User: Which surface of bacterial thioredoxin does this nanobody cover?

Target: MTTQDLTAEQFNATIENNDIVLVDFWASWCGPCRQFGPTFHASSEKHPDIVHAKVDTEAEQQLAAAAQIRSIPTLMAFKKGKLLFNQPGALPPAALEDLVQQIRDFDVEAAQPDQS

Starting nanobody: EVQLVESGGGLVQAGGSLRLFCAASGFTFRNADMAWLRQAPGKRREWVADINFVGFTEYADSVKDRFTISRDNAKNTVSLQMNSLKPEDTAIYFCARLPLGYTGGPYYREDNVDYWGQGTQVTVSS

The two are predicted to dock like this:
């Protein structure tokens, strides 16, 4: 599967039902977002087991506000329903690949002494 | 048992430099987000800098371009290099472990810190 667009209604279920989810918050007027798009797409082709979701912040303004998005692009990463990574800015291809590998190696159970 | 032990504090003249260290044990350090906070006399604790498990850093505006946070996963340490120190930097500096994904600086809330160190005193004389 390639990238998928998410709505606010689909967001929580997607994160809860998939092992690893990457979320690219973007908008069509955003130059850096358009430059990041090909990098994110290529990652989705290389890692079909990882959900690569895109959220259009213009179409999903309430979701973007709830996620406290203050600049775009912003990349979030979830594993087993847990937010691990939340960073504004586009990543170069090598940095995105490195992030993916670190998330794959991340042991959510061992790293979480408190789940509240 | 989680332990965070700060060191490197002391007395320094304004304009000087100091490097703080935090030794971490009792958890998988390379998977943790870490921070430095400080508390000046009579003030609330304030966020200074944080570094996530991937290595991304954020800084408070008051210290940006003067302080550098770094981590050494081989030694399980977090460091804070403090340059161009001012008397207003005088405080107890605390190493802290943050919940994952909570690195974001301006939205720091003290009650979201998982664990605190004992702190190390930094005093900047004029």
């Amino acid at each position: 599967m390639t990238t998928q667009d998410l709505t606010a209604e689909q967001f929580n279920a997607t994160i809860e039902n998939n092992d690893i989810v990457l979320v690219d918050f973007w908008a069509s007027w955003c130059g850096p977002c358009r430059q990041f798009g090909p990098t994110f797409h290529a990652s989705s082709e290389k890692h079909p087991d990882i959900v690569h979701a895109k959220v259009d912040t213009e179409a999903e303004q309430q979701l973007a506000a709830a996620a406290q998005i203050r600049s775009i692009p912003t990349l979030m990463a979830f594993k087993k329903g847990k937010l691990l990574f939340n960073q504004p800015g586009a990543l170069p291809p090598a940095a995105l690949e490195d992030l993916v590998q670190q998330i794959r190696d991340f042991d959510v159970e061992a790293a979480q002494p408190d789940q509240s | 048992e989680v332990q965070l032990v700060e060191s490197g504090g002391g007395l320094v003249q304004a304009g000087g430099s100091l490097r703080l260290f935090c030794a971490a044990s009792g958890f998988t350090f390379r998977n943790a987000d870490m921070a430095w906070l400080r508390q000046a006399p009579g003030k609330r604790r304030e966020w200074v800098a944080d570094i996530n498990f991937v290595g991304f850093t954020e800084y408070a505006d008051s210290v940006k371009d003067r302080f550098t946070i770094s981590r050494d996963n081989a030694k399980n340490t977090v460091s804070l290099q403090m340059n161009s120190l001012k008397p207003e930097d005088t405080a107890i500096y605390f190493c802290a472990r943050l919940p994952l994904g909570y690195t974001g600086g301006p939205y720091y809330r003290e009650d979201n810190v998982d664990y605190w160190g004992q702190g190390t005193q930094v005093t900047v004389s004029s």

Advisor: It covers a patch near the target's C-terminus, built around a strand carrying Leu84, Phe85 and Gln87, with loop residues Leu91 and Phe106 nearby. The binder's CDR2 lies against the strand, CDR1 meets target Phe106, and CDR3 reaches target Arg70, Leu84, Phe106 and Pro113. Numbering is sequential along each chain and follows no antibody scheme. All structures and binding effects here are computed, not measured.

User: What does Phe56Thr do in CDR2?

Advisor: The modelled interface deteriorates sharply. Binder Phe56 rests against target Phe85, Gln87 and Leu91, while the threonine mutant cannot be placed reliably. A short side chain probably covers less of this patch, which the starting design seems unable to afford. The starting sequence remains the template, the best design so far, on which the next swap is made.

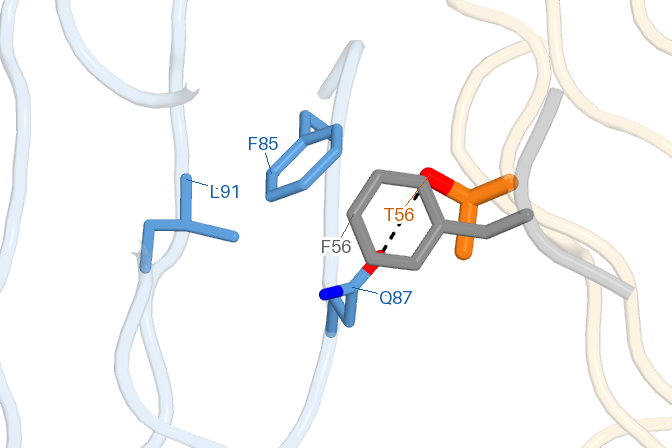
Phe56Thr beside target Phe85, Gln87 and Leu91, with the old side chain gray, the new one orange and target residues blue. Each close-up shows one of several predicted models, with close polar atoms joined by dashes; the text goes by what most predictions agree on, which may be fewer bonds.

User: And Glu58Asn, in the same loop?

Advisor: That is a predicted gain. The binder's glutamate only grazes target Gln87, whereas the shorter, neutral asparagine hydrogen-bonds to it. Amides can both donate and accept hydrogen bonds, which may make them good partners here. Elsewhere, binder Asn52 gives up its own bond to Gln87, and binder Val54 gains contact with target Gln102. This mutant becomes the template.

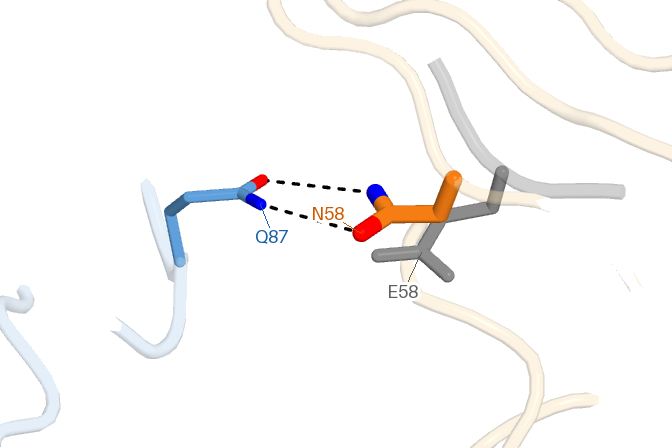
Glu58Asn with target Gln87.

User: How does Gly101Asn fare in CDR3?

Advisor: It is much less likely to bind, by the model. The backbone of binder Gly101 hydrogen-bonds to target Asn86, and with asparagine no dependable arrangement of the complex emerges. Having no side chain may let glycine approach the strand closely, or bend in a way other residues resist. Glycine stays.

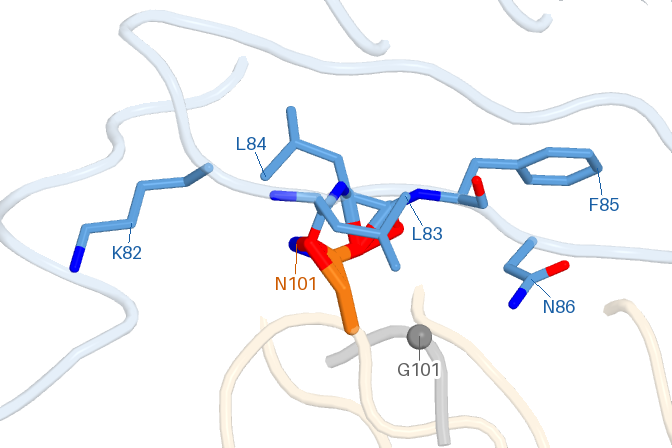
Gly101Asn alongside target Lys82, Leu83, Leu84, Phe85 and Asn86.

User: What about Phe56Met?

Advisor: The predicted effect is neutral. Methionine lies against the same target residues as the ring does, Phe85, Gln87 and Leu91, so a flexible hydrophobic chain appears able to stand in for an aromatic one. A salt bridge also forms between binder Arg97 and target Asp114, without a net advantage. The template keeps phenylalanine.

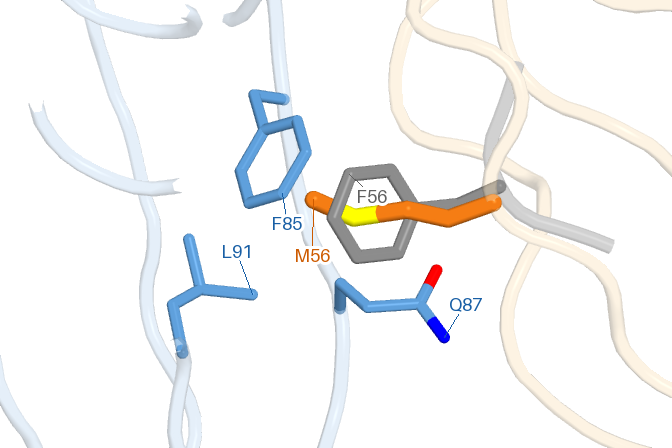
Phe56Met with target Phe85, Gln87 and Leu91.

User: What happens with Pro99Gly in CDR3?

Advisor: The modelled interaction gets weaker. Neither residue makes lasting contact with the target, but the nanobody shifts: binder Leu100 now meets target Lys82, and binder Gly101 loses its backbone bond to target Asn86. Proline's rigidity plausibly holds the loop in position for that bond, so proline stays.

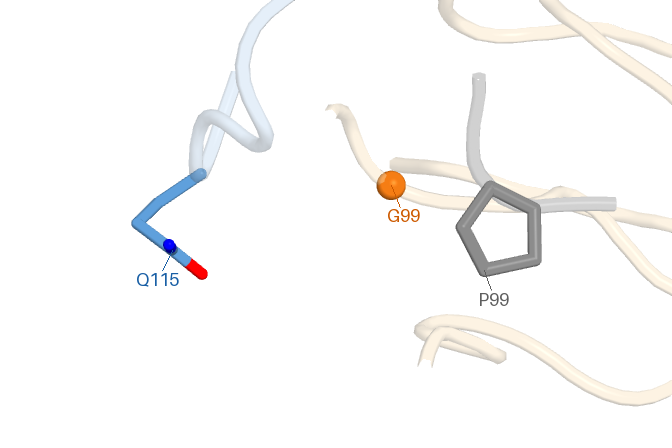
Pro99Gly with target Gln115.

User: Back in CDR2, what does Asn58Gln give?

Advisor: A predicted loss. Binder Asn58 hydrogen-bonds to target Gln87, while glutamine merely brushes Gln87 and Pro88. The amide is the same, so the extra methylene probably carries it out of bonding position. A new contact between binder Thr103 and target Asn86 does not make up the difference, and the template retains Asn58.

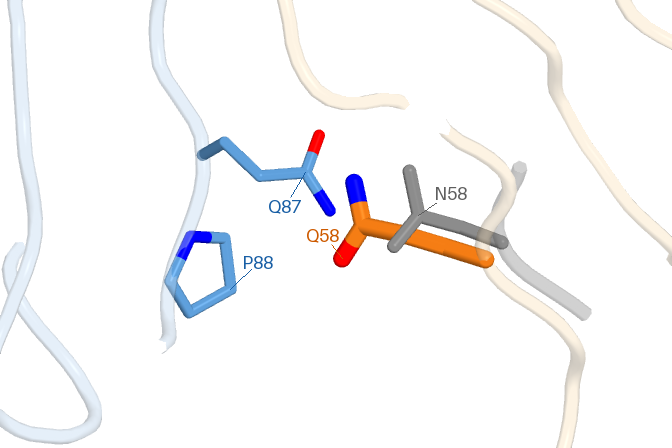
Asn58Gln near target Gln87 and Pro88.

User: How about Phe53Met, also in CDR2?

Advisor: The predicted effect is strongly negative. Binder Phe53 sits against target Leu84 and Phe106, and the methionine mutant has no trustworthy placement. Although methionine is hydrophobic too, this spot may need the broad, rigid face of a ring. The swap is dropped.

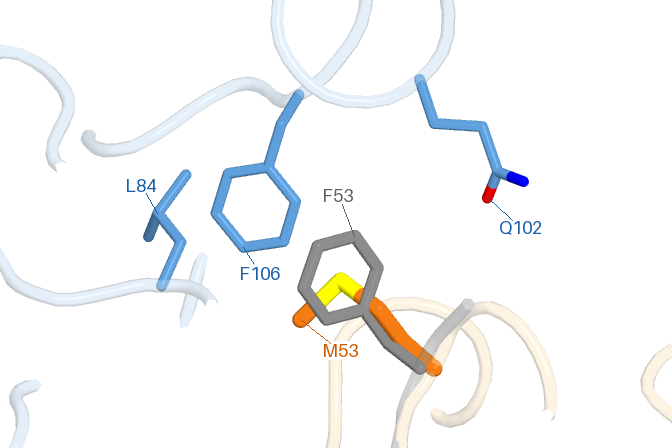
Phe53Met laid onto the earlier design's pose, with target Leu84, Gln102 and Phe106.

User: What does Asn31Ile do in CDR1?

Advisor: It brings a large predicted loss. Binder Asn31 leans on target Phe106, but with isoleucine the binding arrangement is too uncertain to read contacts from. A hydrophobic residue might seem a natural neighbor for that ring; perhaps branching close to the backbone fits poorly, or the polar amide matters. The template is unchanged.

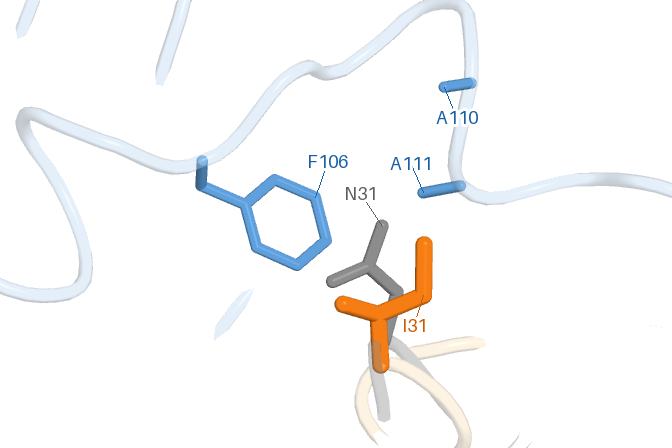
Asn31Ile near target Phe106, Ala110 and Ala111.

User: And Asn112Tyr, toward the end of CDR3?

Advisor: By the model, it is about as likely to bind as the template. Binder Asn112 has no persistent partner on the target, while the longer tyrosine reaches target Gln68 and hydrogen-bonds to it. A bond at the rim may do little more than replace one with water. The swap is not carried forward.

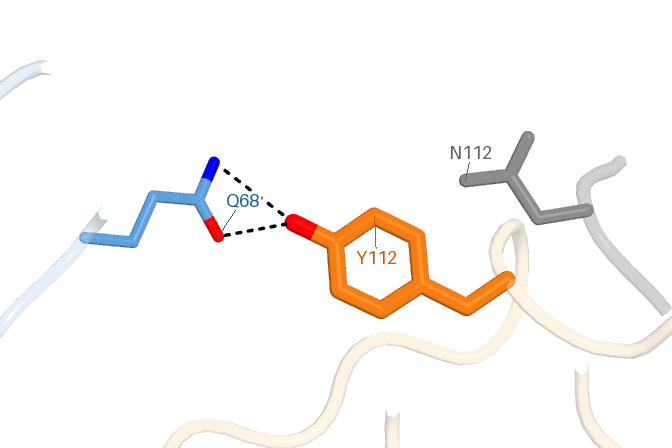
Asn112Tyr with target Gln68.

User: What comes of Asn31Gln in CDR1?

Advisor: The modelled interface improves. Glutamine keeps the contact with target Phe106, and also settles against target Asp107 and hydrogen-bonds to its backbone. The added length seems to bring the amide within reach of that backbone, a bond an isoleucine side chain cannot make. Asn31Gln joins Glu58Asn in the template.

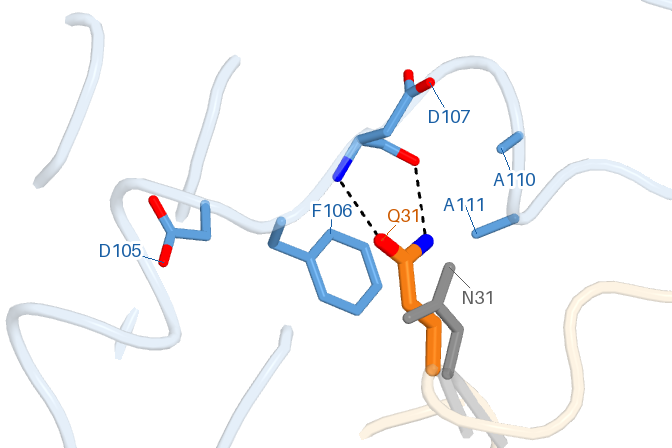
Asn31Gln among target Asp105, Phe106, Asp107, Ala110 and Ala111.

User: How does Gly101Ser turn out?

Advisor: Its predicted effect is negative. Where the binder's glycine makes a backbone bond to target Asn86, serine only skims target Leu83, and neighboring binder Leu100 comes away from target Leu84. Since serine and asparagine both fare worse, this bit of CDR3 probably needs glycine's small size or backbone freedom. The template keeps it.

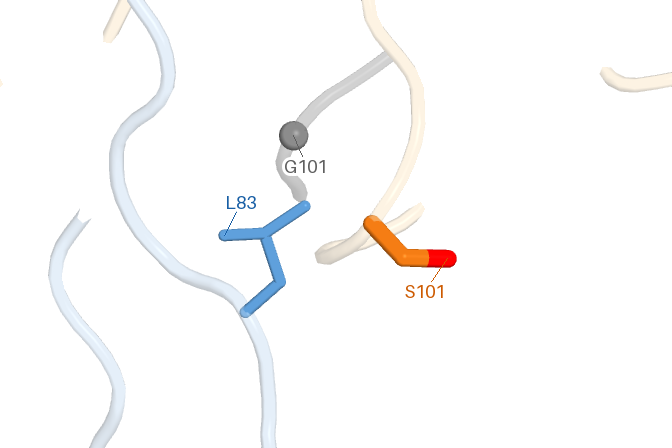
Gly101Ser with target Leu83, the old binder laid onto the new pose.

User: What about Arg30Lys in CDR1?

Advisor: Predicted binding is essentially unchanged. Neither side chain engages the target consistently, and both are positively charged, so the interface presumably sees little difference. Arginine remains.

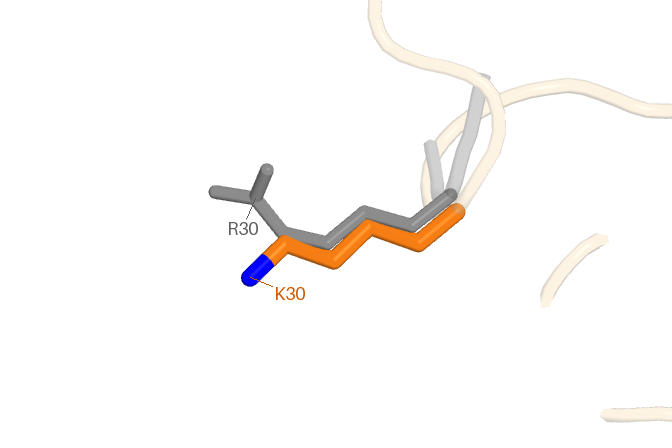
Arg30Lys, with no target residue close enough to be drawn.

User: And Leu100Ser in CDR3?

Advisor: The modelled interaction holds steady. Binder Leu100 touches target Leu84 and Phe106, while serine keeps only Leu84. Losing a hydrophobic contact often carries a cost, but binder Phe53 covers the same target residues and may make leucine's bulk dispensable. The template stays as it is.

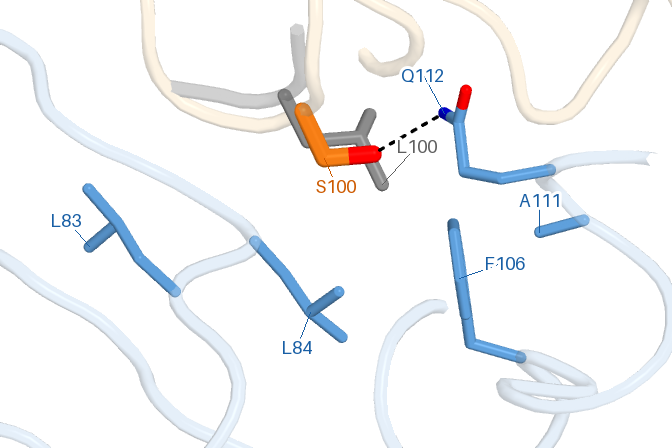
Leu100Ser with target Leu83, Leu84, Phe106, Ala111 and Gln112.

User: What does Phe56Thr do on the current template?

Advisor: Here there is no clear predicted gain or loss. Threonine keeps contact with target Gln87 but gives up Phe85 and Leu91. Meanwhile, binder Thr103 gains a hydrogen bond to Gln87, and binder Tyr107 leaves target Arg70.

The same swap is a large predicted loss in the starting design, which lacks Asn31Gln+Glu58Asn. Those swaps may anchor the binder well enough to spare the ring, though neither can be credited alone. Phe56 is retained.

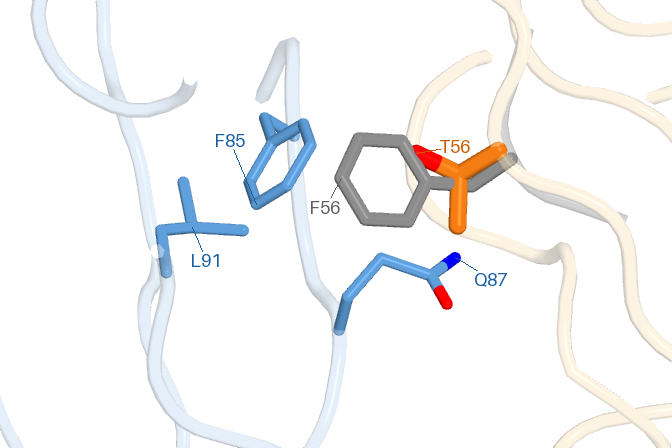
Phe56Thr near target Phe85, Gln87 and Leu91.

User: How does Thr103Asn fare in CDR3?

Advisor: This mutant is more likely to bind, by the model. The binder's threonine lightly touches target Asn86 and Gln87, and asparagine makes similarly faint contact with Asn86 and Pro88. These contacts do not explain the result. The swap enters the template.

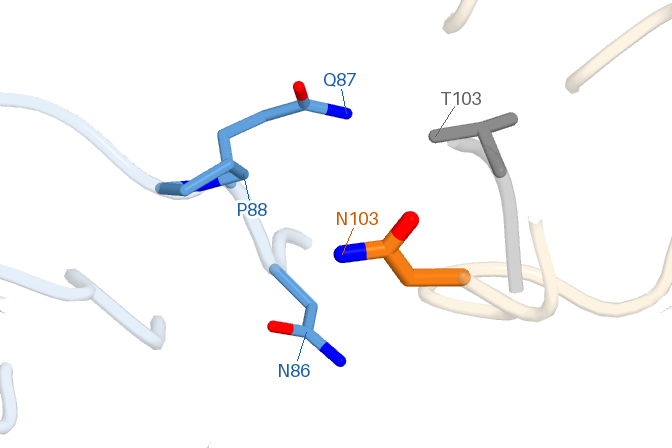
Thr103Asn beside target Asn86, Gln87 and Pro88.

User: Which design is best overall?

Advisor: It is Asn31Gln+Glu58Asn+Thr103Asn, with a swap in each CDR and a large predicted gain over the start.

Final nanobody: EVQLVESGGGLVQAGGSLRLFCAASGFTFRQADMAWLRQAPGKRREWVADINFVGFTNYADSVKDRFTISRDNAKNTVSLQMNSLKPEDTAIYFCARLPLGYNGGPYYREDNVDYWGQGTQVTVSS

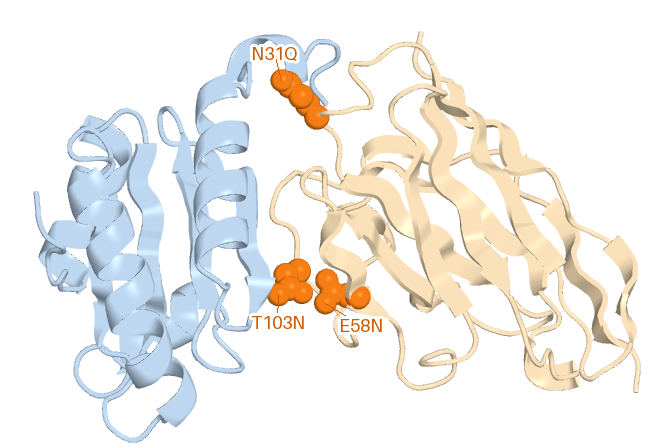
The whole final complex, with the target pale blue, the binder pale orange and the side chains that differ from the start as orange spheres.

User: So what does this target want from a binder?

Advisor: The predictions favor hydrophobic cover flanked by well-placed amides. Binder Phe53 supplies a ring against target Leu84 and Phe106, with Leu100 as a more replaceable neighbor. Binder Val54, never swapped, meets target Phe85, Leu99 and Gln102. At binder position 56, phenylalanine or methionine covers target Phe85, Gln87 and Leu91, while tolerance of threonine depends on the rest of the design.

For the amides, length matters: the model prefers glutamine at binder position 31, reaching the backbone of target Asp107, and asparagine at 58, pairing with target Gln87. It also prefers asparagine to threonine at 103, for unclear reasons. In the same loop, it favors binder Pro99 and Gly101, which appear to preserve the backbone bond to target Asn86.

By these predictions, the things to avoid are a side chain at binder position 101, glycine's flexibility at 99, methionine in place of the ring at 53, isoleucine at 31, and the longer glutamate or glutamine at 58.